# Side-chain swaps in a minibinder against a DUF1320 protein

The surface covered by the binder combined helices with a stretch of proline-containing loop, and its hydrophobic side chains were bordered by charged ones. It belonged to a DUF1320 domain-containing protein from an Ignavibacteria bacterium. All structures and binding effects described here were computed, and none was measured.

Target sequence: MYSSREDFDKVINNDDLAALTGEQGDESLFAAIESADSIIDGYLSSVCTVLPLVNVPPVIRQLSIDIGLYNLHTRVQFKDIPEWVSKKYDNAIKMLRSISKGELILPGIIPEERLSKIIIGSDEKRTFK

Starting binder, 86 residues: SERERRRVLRRYRRYRRLLRRLIREYEEEEEEEEDEDEEEEYENAEMLLTAANLTIDYFEETNESPEVMARYLRQFERFYRRLLGR

Predicted complex (target, then binder):
Amino acid sequence: MYSSREDFDKVINNDDLAALTGEQGDESLFAAIESADSIIDGYLSSVCTVLPLVNVPPVIRQLSIDIGLYNLHTRVQFKDIPEWVSKKYDNAIKMLRSISKGELILPGIIPEERLSKIIIGSDEKRTFK
Amino acid sequence: SERERRRVLRRYRRYRRLLRRLIREYEEEEEEEEDEDEEEEYENAEMLLTAANLTIDYFEETNESPEVMARYLRQFERFYRRLLGR
């Protein structure tokens, strides 16, 4: 899993988390995170050869939290999803799409060897004297 | 060198400030009809701001070389121009 219960404790208070998870408790949270991580892996599959990630970059942990929190809220049929939760979800998916296309390159996701071949070779030929 | 690292970080922080200003200007618009291009531009700016923040945090927590940091910055700048037309 790319995020943990401890990560969620930092972004949502215990009473609200308990309301979202219900009687299943942490089982519901872990299911939401697992679903979030599956979505992330789907997008990363075009740019990463080794999935799931063993060393989770902070950006991936944050995306897992944002998507997982949204997934928790969609489980509760009598509660509207707060706009800030929905906005974080939309932002996360847009970022994942850009990463999947190779248009957004963030440190810690793409191996440095691959980055060097794509960027340094082209850039040095054009920009260095 | 540490000076070169600070130079790259200053460039990222400048983009962060520009993006924050752009987002604030969009959010200050009231009761106006927004076309799809304006809404998309706002969403792109929020995504770019997130990317800049996470990149700054990553570089401040690691000892990445200034050469590698500059490569990420150039890619970020290319993406920024593609999305916002600057």
């Amino acid at each position: 899993m790319y995020s943990s219960r401890e990560d969620f404790d930092k972004v949502i208070n215990n009473d609200d988390l308990a309301a979202l998870t219900g009687e299943q408790g942490d089982e519901s949270l872990f299911a939401a995170i697992e679903s979030a991580d599956s979505i992330i892996d789907g997008y990363l599959s075009s740019v990463c050869t080794v999935l799931p990630l063993v060393n989770v970059p902070p950006v991936i942990r944050q995306l897992s939290i944002d998507i997982g929190l949204y997934n928790l809220h969609t489980r509760v049929q009598f509660k509207d999803i707060p706009e800030w939760v929905s906005k974080k979800y939309d932002n996360a998916i847009k970022m994942l799409r850009s990463i999947s296309k190779g248009e957004l390159i963030l440190p810690g996701i793409i191996p440095e060897e691959r980055l060097s071949k794509i960027i340094i070779g082209s850039d040095e030929k054009r920009t260095f004297k | 060198s540490e000076r070169e690292r600070r130079r790259v970080l200053r460039r990222y922080r400048r983009y962060r400030r520009l993006l924050r200003r752009l987002i604030r200007e969009y959010e200050e618009e009231e009761e106006e009809e927004e076309d799809e291009d304006e809404e998309e531009e706002y969403e792109n700016a929020e995504m770019l701001l997130t990317a800049a923040n996470l990149t700054i945090d990553y570089f401040e927590e690691t000892n990445e070389s200034p050469e590698v940091m500059a490569r990420y910055l150039r890619q970020f700048e290319r993406f920024y121009r593609r999305l916002l037309g600057r």

The binder met this surface with its second and third helices. Each mutant was built on and compared with the reference, the best design up to that point.

## A51->N and R74->L

Binder A51 rested against target L104, and R74 formed a salt bridge with target D123. In this binder, A51->N with R74->L greatly reduced predicted binding. No reliable pose emerged, though placing a polar amide against a leucine may have been costly.

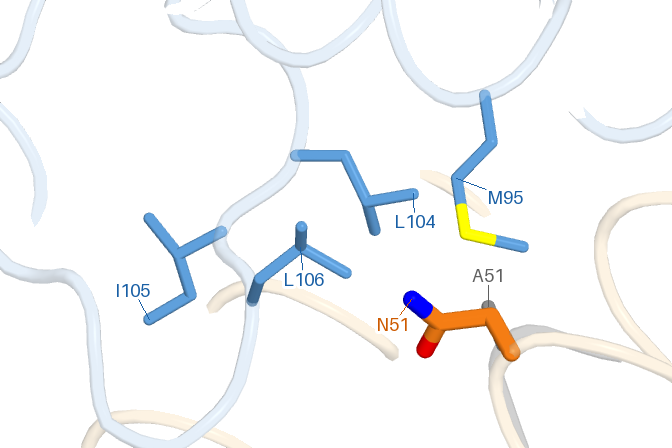
A51->N beside target M95, L104, I105 and L106, with the old side chain gray, the new one orange and the target's residues blue. Throughout, dashed lines are the polar contacts of just the one model drawn; some don't hold up in repeat predictions, and the text doesn't count them.

## N44->I and Y58->P

Binder N44 hydrogen-bonded to target K94, while Y58 lay on target P107 and G108. The mutant complex was predicted to be far weaker than the reference, and its geometry was uncertain. Isoleucine cannot make that side-chain bond, and proline may have distorted helix 2.

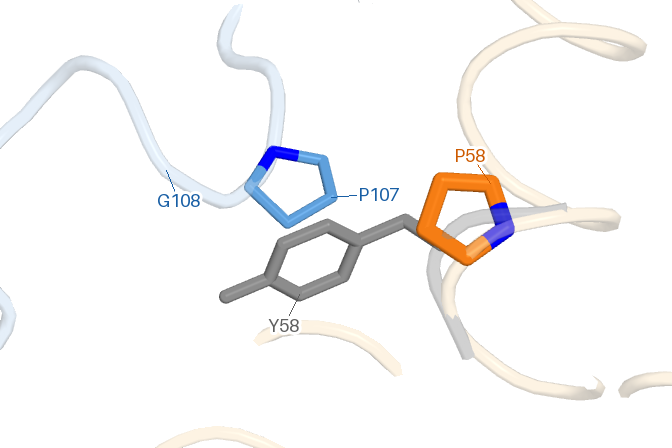
Y58->P near target P107 and G108, with the mutant laid onto the earlier design's pose.

## E43->I and F79->M

Binder E43 grazed target K94, and F79 covered target S98, E103 and L104. The pair merited a look because it severely impaired predicted binding. Without a trustworthy pose, the loss could not be traced to either swap.

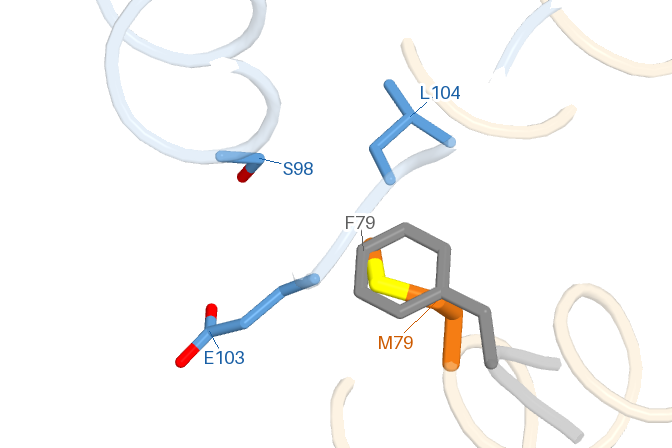
F79->M beside target S98, E103 and L104.

## E43->F and R74->K

These swaps replaced the binder's light touch on target K94 and the arginine paired with target D123. Together they sharply reduced modelled binding. F43 settled against target N91, K74 found no lasting partner, and binder T50 lost its hydrogen bond to N91. The bulky ring may have disturbed this polar edge.

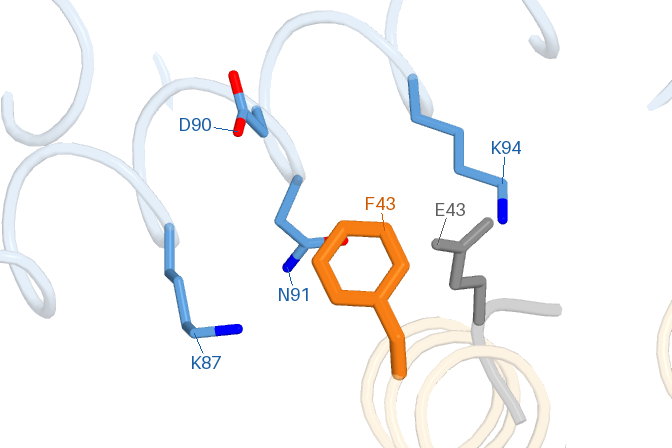
E43->F among target K87, D90, N91 and K94.

## E43->G and R74->L

The same neighbors of target K94 and D123 were exchanged for glycine and leucine. This complex was predicted to be about as tight as the reference. G43 brushed target N91 and K94, and L74 had no steady contact. The R74 salt bridge thus appeared dispensable, pointing to A51->N and E43->F as the likelier causes of the earlier losses involving position 74.

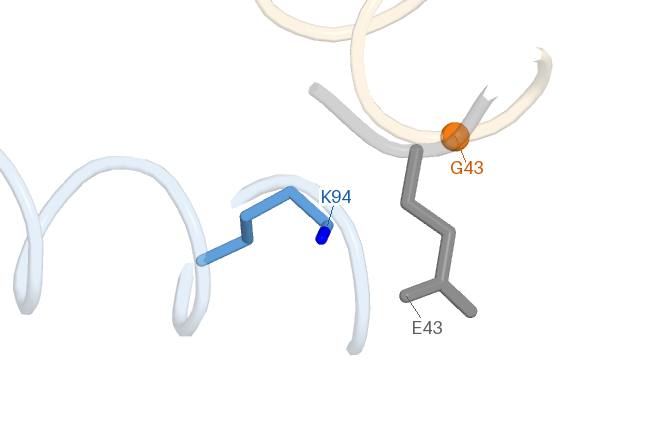
E43->G near target K94.

## E46->N and Q75->N

Binder E46 only skimmed target N91, and Q75 leaned on target I105. The mutant was of interest because it improved predicted binding, and it became the reference. N46 remained marginal, whereas N75 kept the I105 contact and hydrogen-bonded to the backbone of target E103 and I105. The shorter amide probably suited the exposed loop backbone, although neither swap was tested alone.

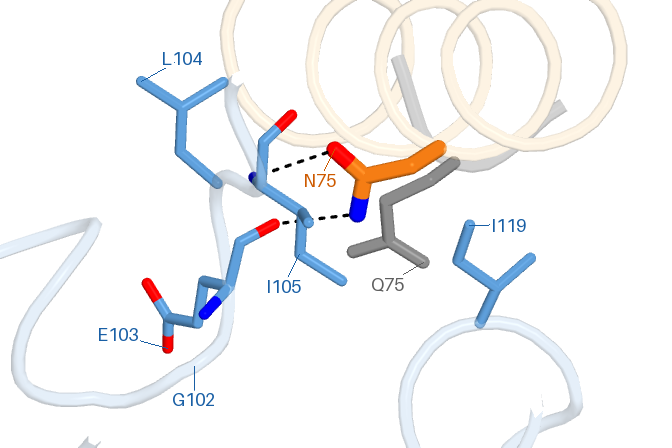
Q75->N beside target G102, E103, L104, I105 and I119.

## F59->N and F79->L

Binder F59 lay against target P107, and F79 against target S98, E103 and L104. Replacing both rings greatly lowered predicted binding. N59 left the interface and L79 retained only L104, which binder A51 also contacted. The loss of nonpolar cover over the target loop was a plausible cause.

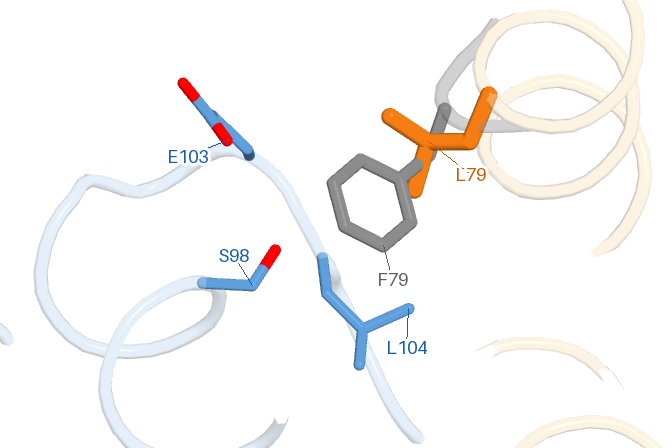
F79->L beside target S98, E103 and L104.

## V68->K and Y72->W

Binder V68 scarcely reached target E112 and L115, while Y72 nestled among target I105, L106, P107 and L115. The computed complex was much weaker than the reference. K68 formed a salt bridge with E112, and binder E64 no longer sat near that like charge, but W72 lost L106. A poor fit of the larger ring may have outweighed the better charge pairing.

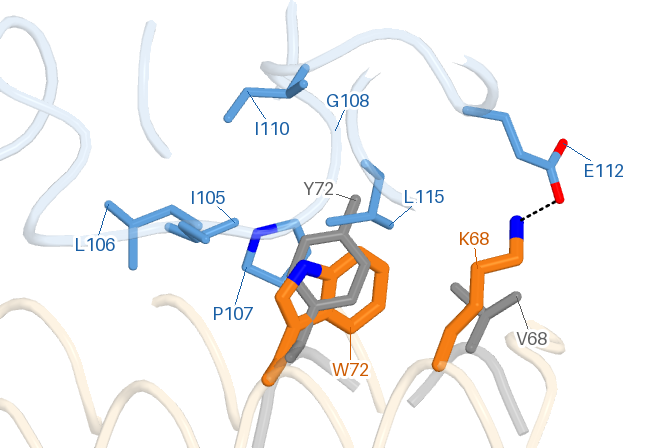
Y72->W and V68->K near target I105, L106, P107, G108, I110, E112 and L115.

## R71->K and Y72->F

Binder R71 touched target I119, next to Y72 in its hydrophobic patch on the target loop. This conservative pair deserved attention because it impaired predicted binding. Both new residues kept their predecessors' partners, so the contacts did not explain the decline.

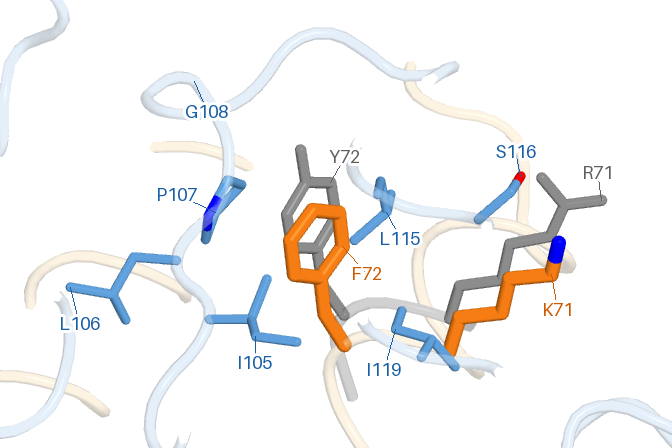
Y72->F and R71->K near target I105, L106, P107, G108, L115, S116 and I119.

## Y42->T and Y58->R

Binder Y42 made glancing contact with target K87, and in this reference Y58 spanned target P58, P107 and G108. The swaps cut predicted binding sharply. T42 had no stable partner and R58 kept only P107, although binder E43 gained a salt bridge to target K94. A flexible, charged chain was probably a poor substitute for a ring lying across prolines.

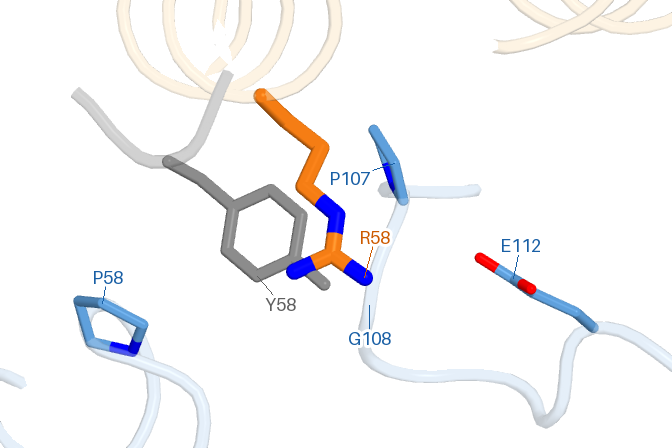
Y58->R near target P58, P107, G108 and E112.

## Y42->E and L54->Y

Binder Y42 sat at the fringe by target K87, while L54 contacted target V59 and Q62. The mutant was predicted to bind more tightly than the reference and replaced it. E42 made no steady contact, but Y54 reached target P57, P58, V59, L106 and P107 and hydrogen-bonded to the P107 backbone. A ring joining the two proline-bearing segments offered the likeliest explanation, though it was not tested alone.

Elsewhere, binder A51 contacted target L104, and binder E43 paired with target K94 while approaching the like-charged D90. Binder T50 lost its hydrogen bond to target N91.

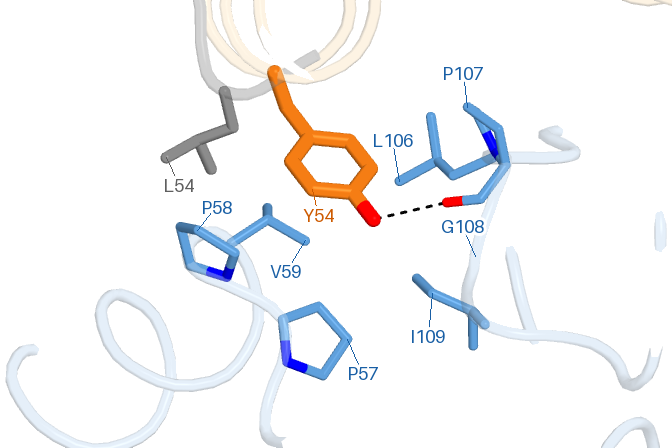
L54->Y among target P57, P58, V59, L106, P107, G108 and I109.

## E34->P and E38->V

Neither E34, in a binder loop, nor E38, in helix 2, held any contact with the target. The pair was informative because it left predicted binding about the same, and it was not retained. Both new residues also stayed clear of the interface, presumably explaining the tolerance.

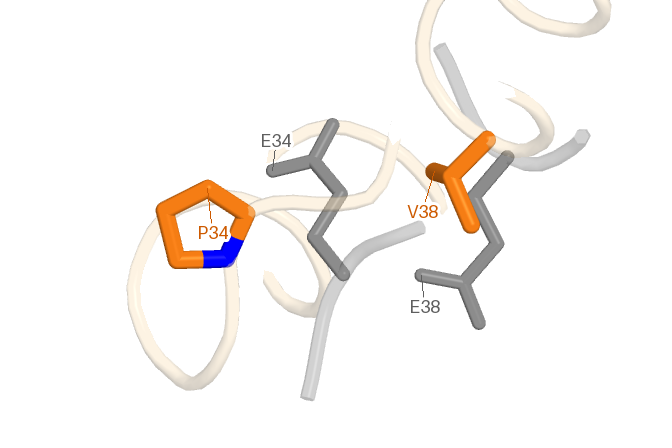
E34->P and E38->V, with no target residue close enough to be drawn.

## D35->S and F79->L

Binder loop residue D35 had no steady partner, whereas F79 covered target S98, E103 and L104. These swaps did not appreciably alter predicted binding, and the reference stood. S35 remained free, and L79 kept E103 and L104. Binder E42 paired with target K87, and binder E43 and N44 rested on target K94. Leucine's adequacy here suggested that F59->N had driven the earlier loss, albeit in another background.

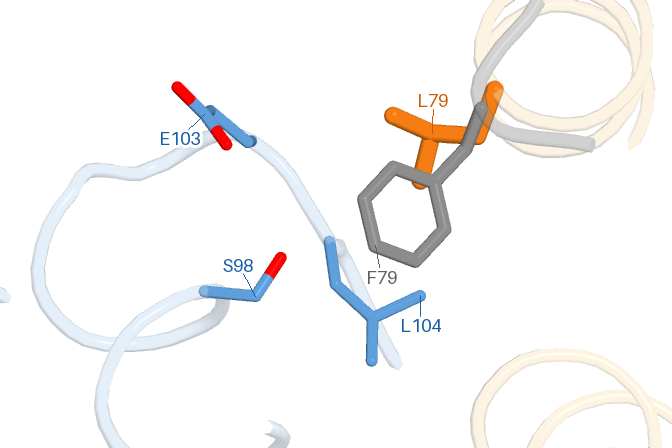
F79->L next to target S98, E103 and L104.

## M47->L and F59->L

Binder M47 lay along target K94 and M95, and F59 against target P107. The modelled complex was less tight than the reference. The pose shifted, with L47 meeting target Q62, L63 and M95, and L59 losing contact. Binder E43 and N44 gave up their bonds to target K94, while binder E36 and E39 reached target K87, E36 also nearing the like-charged target E83. The shorter leucines may have failed to hold helix 2 in place.

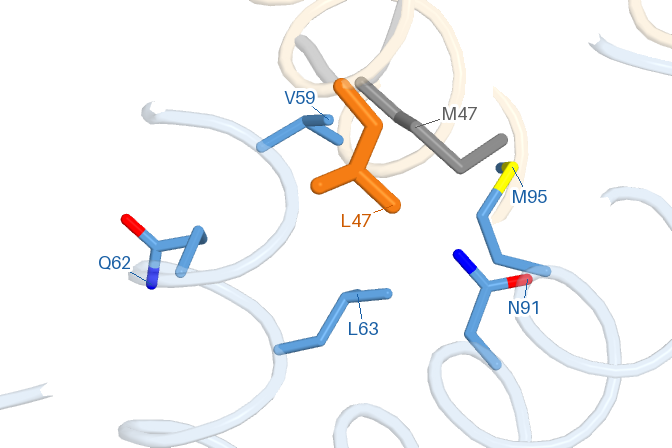
M47->L near target V59, Q62, L63, N91 and M95, with the old binder laid onto the new pose.

## A51->L and Y58->F

Binder A51 abutted target L104, and Y58 covered target P107 and G108. The mutant was notable because it greatly impaired predicted binding. F58 kept both partners and L51 added target V59, but the pose moved. Binder E43 parted from target D90 and K94, and binder T50 from target M95, while binder E39 paired with target K87. As with asparagine, a larger residue at 51 may have wedged the helix away, though the missing hydroxyl at 58 could also have mattered.

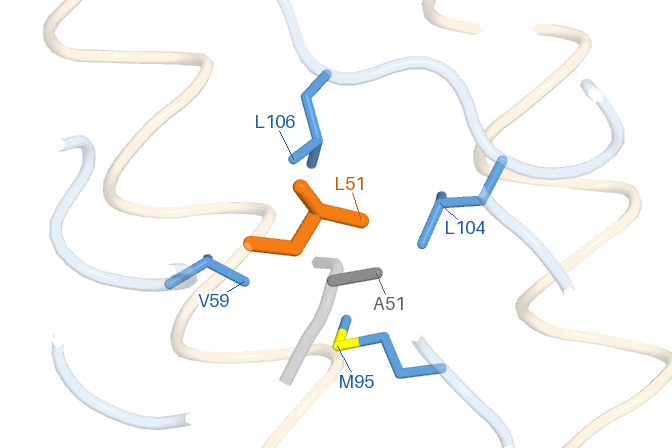
A51->L among target V59, M95, L104 and L106.

## R71->A and F79->L

Binder R71 now only brushed target I120, and F79 still covered target S98, E103 and L104. Predicted binding was essentially unchanged, so the reference was kept. A71 touched target I119, L79 retained E103 and L104, and binder E40, E43 and N44 gained contacts with target K94. Arginine appeared unnecessary at 71, hinting that Y72->F lay behind the earlier decline.

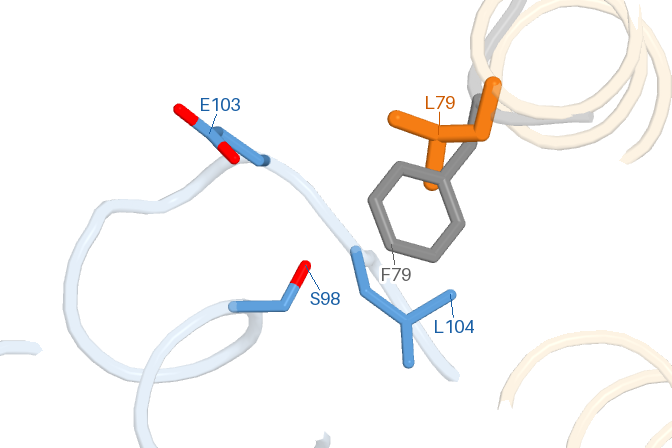
F79->L alongside target S98, E103 and L104.

## What the target wanted from a binder

The best design carried Y42->E, E46->N, L54->Y and Q75->N. It was predicted to bind far better than the starting binder, with a confidently modelled interface.

Final sequence: SERERRRVLRRYRRYRRLLRRLIREYEEEEEEEEDEDEEEEEENANMLLTAANYTIDYFEETNESPEVMARYLRNFERFYRRLLGR

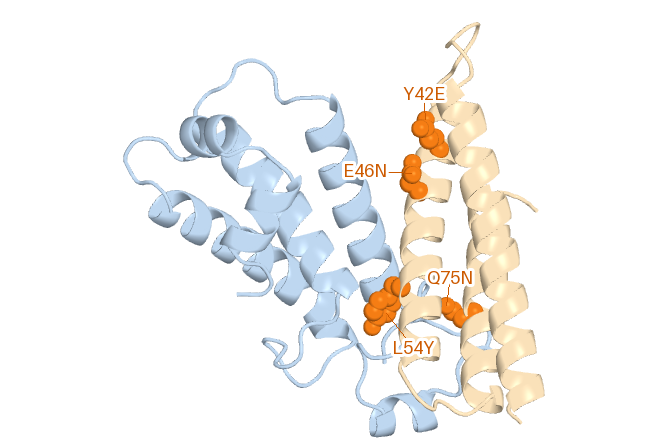
The final complex, with the target pale blue, the binder pale orange and side chains that differ from the start as orange spheres.

The predictions favored aromatic cover around target P107, supplied by binder Y54, Y58, F59 and Y72, with Y54 also bonding to the loop backbone. They favored a short amide at binder position 75 for the backbone of target E103 and I105. Beside target L104, they preferred a small alanine at binder position 51 and accepted phenylalanine or leucine at 79. Binder M47 against target M95, and polar partners for target K94, completed the preferred interface, while positions 34, 35, 38, 71 and 74 appeared permissive.

The predictions argued against enlarging binder residue 51, putting bulky hydrophobes at 43, placing proline or arginine at 58, removing the ring at 59, or replacing Y72 even with another aromatic. Because every mutant carried paired swaps, these preferences remained inferences.